Q: The target is a bacterial STAS domain-containing protein.

Target sequence: MEINTINGENYVVFQIIGNFDQHGAMYLRNVLINEYLIGETVPAEMPHVIFDFTQIDSISSSGIGLLASLQRTFNKSNKLLSLAKIPHSLQQILKVANLIGVFTIYKNIEEAVADKRPEN

Starting minibinder sequence: SSSESIDELFDKALEVAQDIVKLYQEIKEKEEKGEDTEEVEELKEKLKEKMKELAQLMKQIQQAEAQQQ

Predicted structure:
């Protein structure tokens, strides 16, 4: 799994590329902890975090688990996390796992970037 | 169940959700390979049972969150 990072004025986009499996989840978690200090809390200065799934090939239960845990961490810290450009297969997995309502999901990055609401 | 912390309920729900993802993907893989419909049906029944369990946990989480307003 590869991660491309795009920094904006009030947002950061993580482009998830390839297979979001157990190794991919470990890699993403390490990047978030070491480079962005996102661990059990989210830094107060963290802008809107957006995960872009345009180039995702597959996702495992470990990938889903990480996304759900991150959403909970962001909620507890009153920080905004969003998913964008989720393919049909990922959308179906989220529906089956009853997680579609847990996330804020945008059809495109432009809409995600325009939304600067605090979580709550 | 209403006395469980929201964190404990979320952890349980996450484990069940991960089990659902595994079952769903196993079913899809077997169907693509044209495998035995009886085995696939058993997996689908397990999936339905897990989905019911998750729905109950999600309801408990929503009730616990509403009481913390």
């Amino acid at each position: 799994m590869e991660i491309n990072t795009i920094n904006g004025e009030n947002y950061v986009v993580f482009q998830i590329i390839g297979n979001f499996d157990q190794h991919g989840a470990m890699y993403l978690r390490n990047v978030l902890i070491n480079e962005y200090l996102i661990g059990e809390t989210v830094p107060a200065e963290m802008p809107h975090v957006i995960f872009d799934f345009t180039q995702i090939d597959s996702i495992s239960s470990s990938g889903i688990g990480l996304l759900a845990s991150l959403q909970r961490t962001f909620n507890k810290s009153n920080k905004l996390l969003s998913l964008a450009k989720i393919p049909h297969s990922l959308q179906q997995i989220l529906k089956v796992a009853n997680l579609i309502g847990v996330f804020t999901i945008y059809k495109n990055i432009e809409e995600a970037v325009a939304d600067k609401r605090p979580e709550n | 169940s209403s006395s469980e912390s929201i964190d404990e309920l979320f952890d349980k729900a996450l484990e069940v959700a991960q089990d659902i993802v595994k079952l769903y993907q196993e079913i899809k893989e077997k169907e693509e390979k044209g495998e035995d419909t009886e085995e696939v049906e058993e997996l689908k029944e397990k999936l339905k049972e897990k989905m019911k369990e998750l729905a109950q946990l999600m309801k408990q989480i929503q009730q616990a969150e509403a009481q913390q307003q």

A: All structures and binding effects discussed here are predicted by a model, and none is an experimental measurement.

Q: What does Y24->I do in the binder's first helix?

A: By the model, this variant is far less likely to bind than the starting design. The tyrosine rests against target I93 and V96, while with isoleucine the binder has no reliable placement. Isoleucine is hydrophobic, but it may be too short to cover that patch as the ring does.

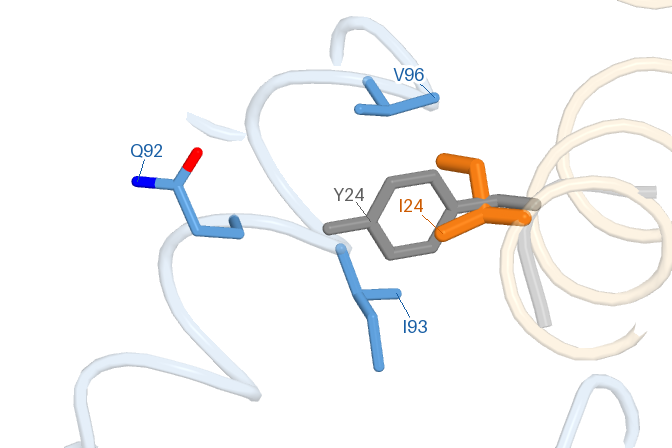
Binder Y24->I is overlaid on the earlier pose near target Q92, I93 and V96, with the old side chain gray, the new one orange and target residues blue. Here and below, any dashes link polar atoms that lie close in one sampled model; a bond that most other predictions lack is treated as absent in the text.

Q: And Q18->R, on the same helix?

A: Predicted binding becomes much less likely. The glutamine hydrogen-bonds to the backbone of target S61 and lies against S61 and G65. The arginine variant cannot be placed with confidence, perhaps because a longer, charged side chain fits poorly so near the target's backbone.

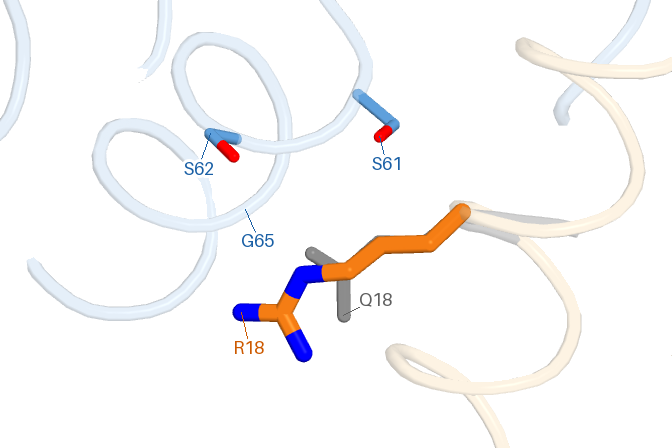
Binder Q18->R is overlaid on the earlier pose beside target S61, S62 and G65.

Q: How does the first-helix substitution L14->Q fare?

A: The model makes it far less likely to bind. Leucine covers target G65, where the lack of a side chain leaves the helix surface exposed. No dependable pose emerges with glutamine, whose polar amide may be costly to bury there.

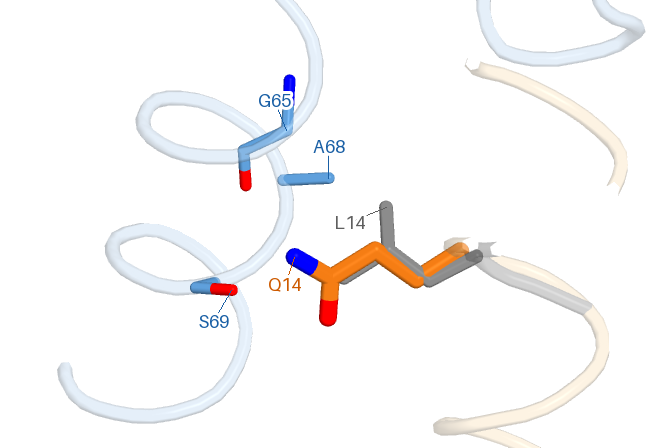
Binder L14->Q is superimposed on the earlier pose with target G65, A68 and S69.

Q: What about I6->P, near the start of the binder?

A: The predicted chance of binding is about the same, so the substitution is not kept. Isoleucine only grazes target R72, and proline makes no consistent contact. Proline usually disrupts helices, but may be tolerated this close to the beginning of one.

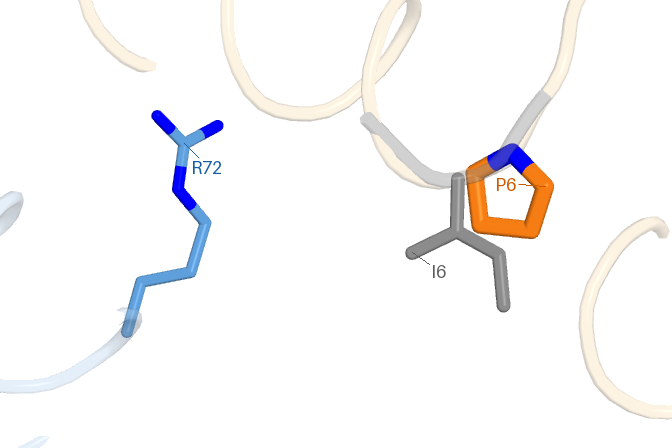
Binder I6->P is shown with target R72.

Q: Back at binder position 14, what comes of L14->F?

A: This variant is much less likely to bind, according to the model. Leucine's fit against target G65 gives way to an uncertain pose. Hydrophobicity alone seems insufficient here, and the rigid ring may be too large.

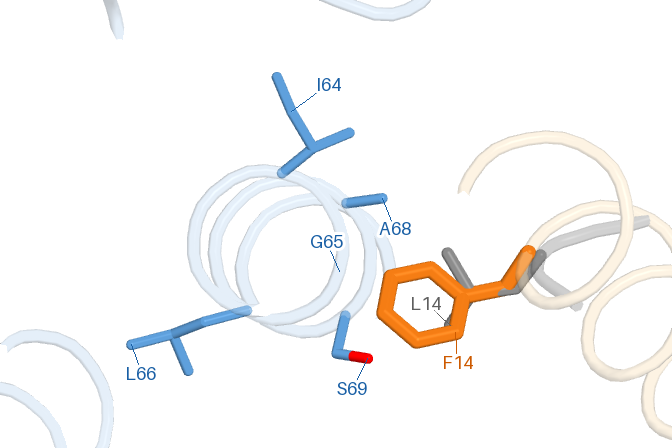
Binder L14->F is laid onto the earlier pose among target I64, G65, L66, A68 and S69.

Q: What happens with Y24->V in the binder?

A: The modelled likelihood of binding drops sharply. Valine keeps the contact with target V96 but loses I93. Binder A17 gains a contact with target L99, which does not make up the difference. As with isoleucine, the likely problem is a side chain too small to span the patch.

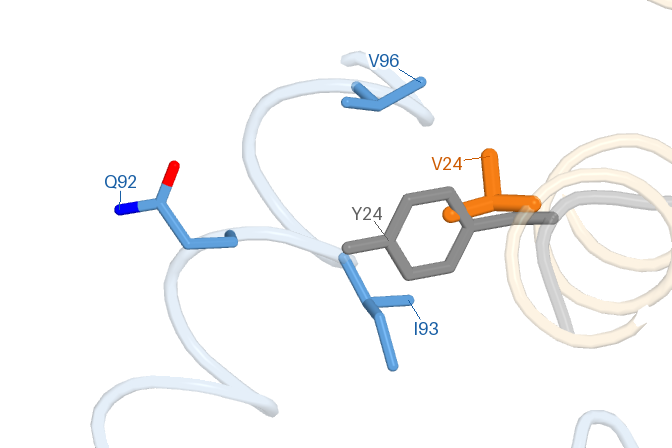
Binder Y24->V appears beside target Q92, I93 and V96.

Q: On the binder's second helix, what does L54->F do?

A: It leaves the design far less likely to bind in the model. Leucine sits against target A97 and N98, where a helix runs into a loop. With phenylalanine the binder's placement is uncertain, suggesting limited room at this edge.

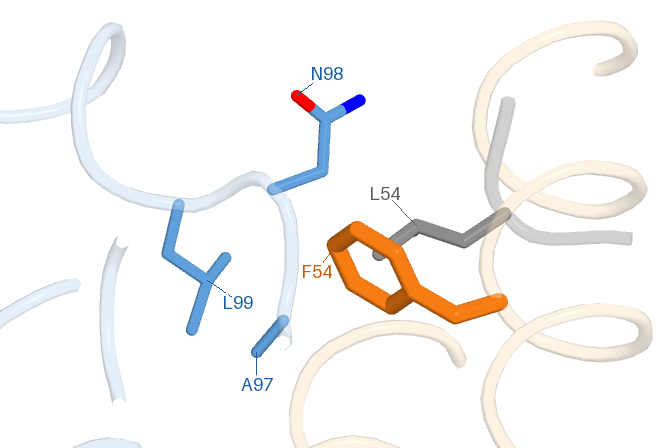
Binder L54->F is shown with target A97, N98 and L99.

Q: And D7->L, in the first helix?

A: Binding is predicted to be much less likely. The negatively charged aspartate forms salt bridges with target R72 and K76. Leucine cannot pair with either charge, which may be why no convincing pose is found.

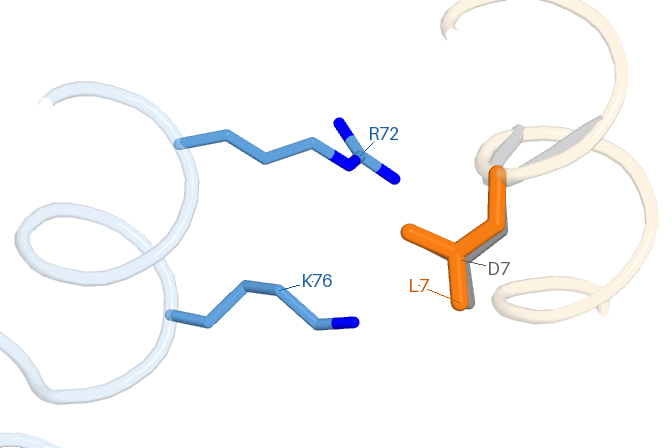
Binder D7->L is overlaid on the earlier pose next to target R72 and K76.

Q: How does binder L14->S compare with the starting design?

A: It is far less likely to bind, by the model. The leucine that covers target G65 is gone, and the complex has no trustworthy arrangement. Serine is small and polar, so together with glutamine and phenylalanine it points to a need for a medium-sized nonpolar side chain.

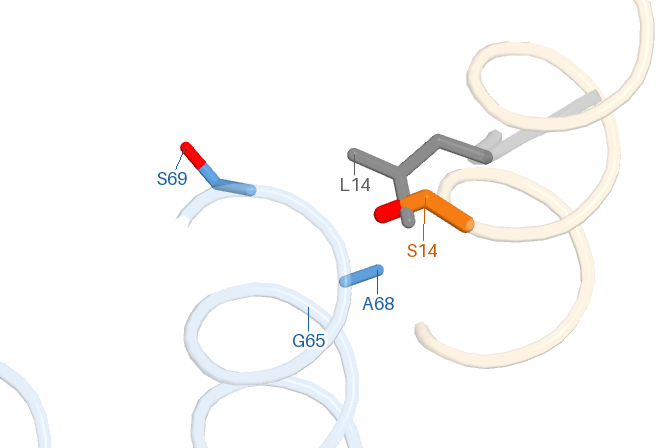
Binder L14->S appears with target G65, A68 and S69.

Q: What is the effect of M51->Q in the second helix?

A: The model finds this variant more likely to bind, and it becomes the best design so far. Methionine only brushes target V96, whereas glutamine hydrogen-bonds to that residue's backbone. Binder L47 also comes to rest against V96. The amide offers a hydrogen-bonding group at a similar reach, which plausibly anchors the second helix.

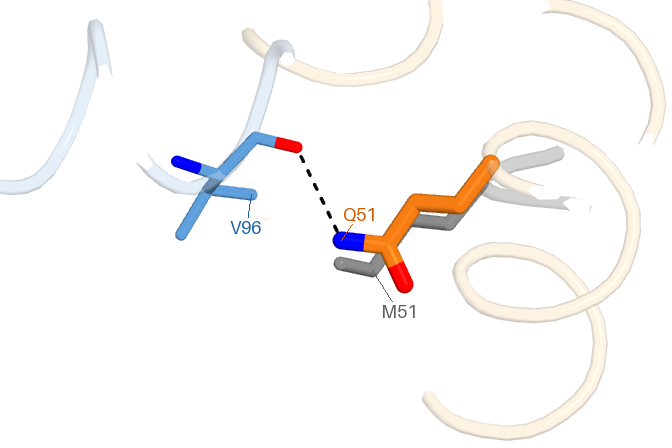
Binder M51->Q is shown beside target V96.

Q: With Q51 carried forward, what does binder D7->W do?

A: Against the best design so far, predicted binding is far less likely. In that design the aspartate lies against target R72 and forms salt bridges with R72 and K76. Tryptophan yields no reliable pose. As with leucine, losing the negative charge is the probable cause.

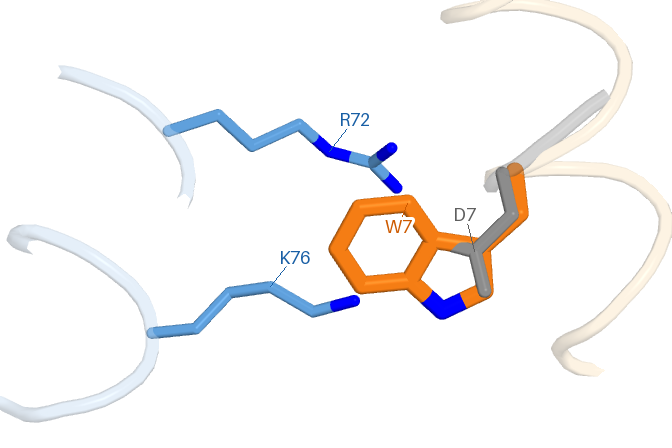
Binder D7->W is superimposed on the earlier pose near target R72 and K76.

Q: What about L54->V in the binder?

A: This one is more likely to bind, the model predicts, so V54 joins Q51 in the best design so far. With Q51 present, leucine only skims target A97 and N98, while valine settles against N98. Binder L14 also gains a contact with target A68, and binder A17 with target L99. A smaller side chain may let the binder seat more closely, consistent with the poor result for phenylalanine.

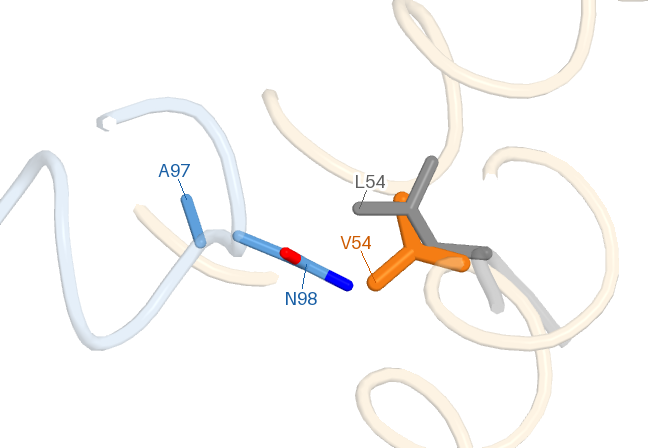
Binder L54->V is shown with target A97 and N98.

Q: On the binder carrying Q51 and V54, how does Y24->S fare?

A: By the model, binding becomes much less likely. Tyrosine's contacts with target I93 and V96 disappear, serine makes no lasting contact, and binder L47 loses its hold on V96. All three smaller replacements suggest that the ring's reach and breadth matter.

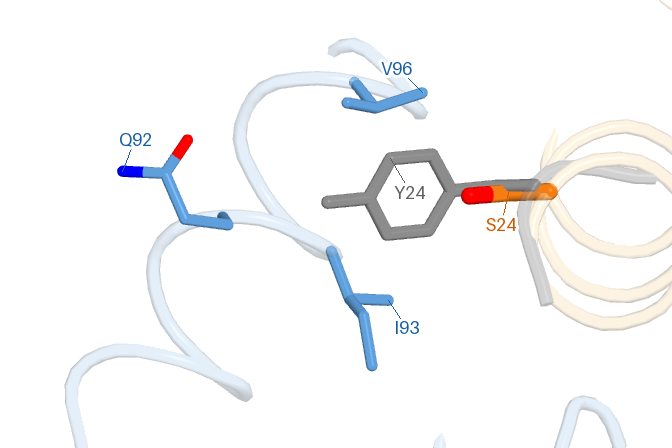
Binder Y24->S appears near target Q92, I93 and V96.

Q: And D19->E, in the first helix?

A: The variant is about as likely to bind as the best design so far in the model, and D19 stays. Neither residue makes a stable contact with the target, so lengthening the side chain while keeping its charge probably changes little.

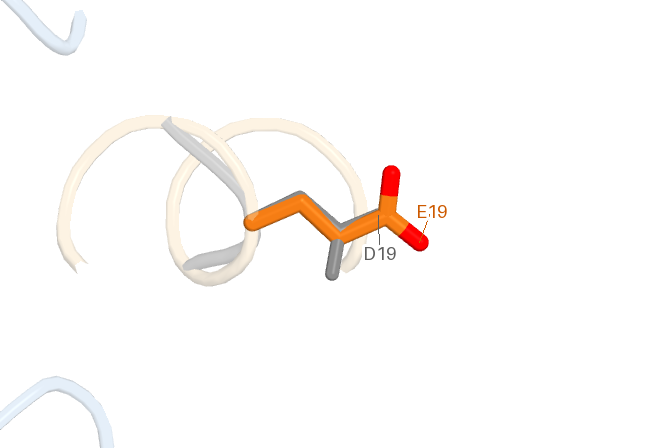
Binder D19->E is shown with no target residue near enough to draw.

Q: What does Q18->N do in the binder?

A: It makes the design less likely to bind, according to the model. Asparagine still touches target S61, but loses the backbone hydrogen bond and the contact with G65. It carries the same amide on a chain one carbon shorter, which apparently cannot reach.

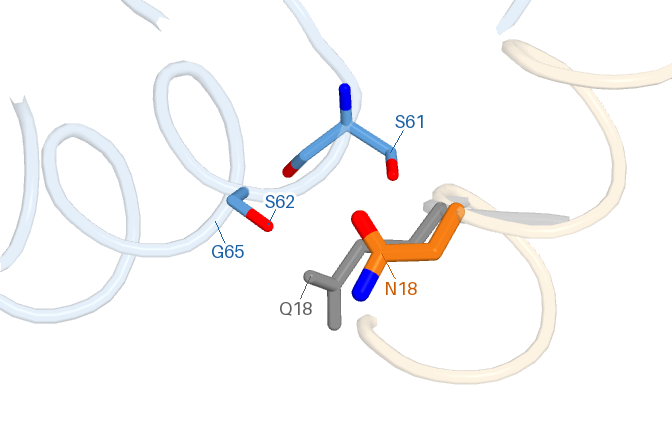
Binder Q18->N is shown beside target S61, S62 and G65.

Q: And Q18->F at the same position?

A: The predicted likelihood of binding falls steeply. Phenylalanine lies against target S61 and G65 as glutamine does, but cannot form the hydrogen bond, and binder L14 loses its contact with G65. The ring may crowd that neighbour away, which could explain a larger setback than with asparagine.

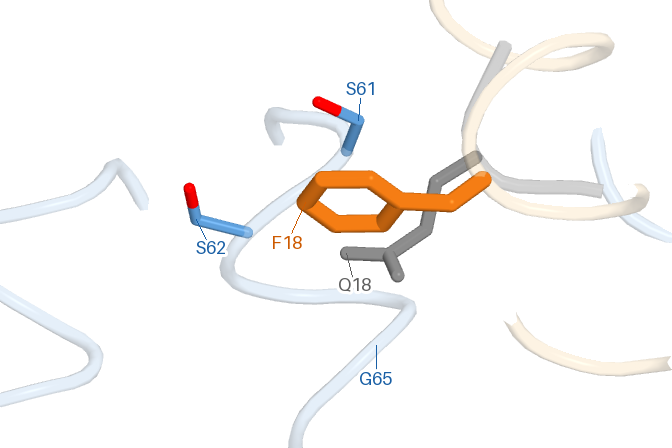
Binder Q18->F appears with target S61, S62 and G65.

Q: Which design is best overall?

A: The one carrying M51->Q/L54->V. By the model it is far more likely to bind than the starting design, and its interface is predicted with confidence.

Final sequence: SSSESIDELFDKALEVAQDIVKLYQEIKEKEEKGEDTEEVEELKEKLKEKQKEVAQLMKQIQQAEAQQQ

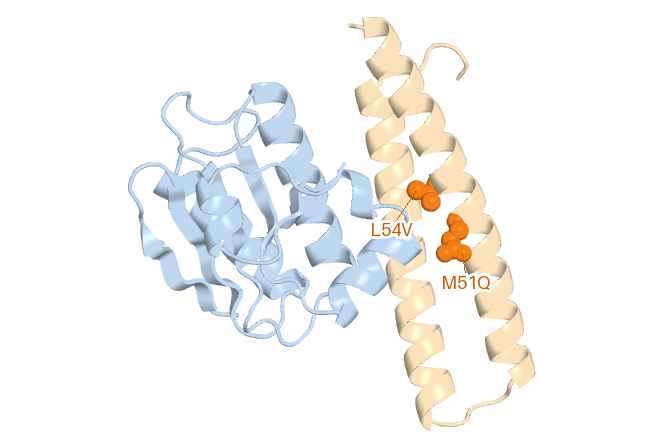
The whole final complex shows the target in pale blue and the binder in pale orange, with the side chains from M51->Q/L54->V as orange spheres.

Q: What does this target want from a binder?

A: On the binder's first helix, the predictions favor a negative charge at position 7 facing target R72 and K76, and a medium-sized nonpolar leucine at 14 over target G65 and A68. They also favor glutamine at 18 to reach the backbone of target S61, and a broad tyrosine ring at 24 across target I93 and V96. Binder F10, A17, I20, V21, K22 and Q25 contact the target too, though no variant tests them.

On the second helix, they favor glutamine at 51 for a hydrogen bond to the backbone of target V96, with binder L47 alongside, and a compact valine at 54 against target N98.

The changes to avoid in the binder are removing the charge at 7, putting a polar or bulky residue at 14, altering the amide or its reach at 18, shrinking 24 and placing a large ring at 54. Positions 6 and 19 tolerate the substitutions tried, with no predicted gain.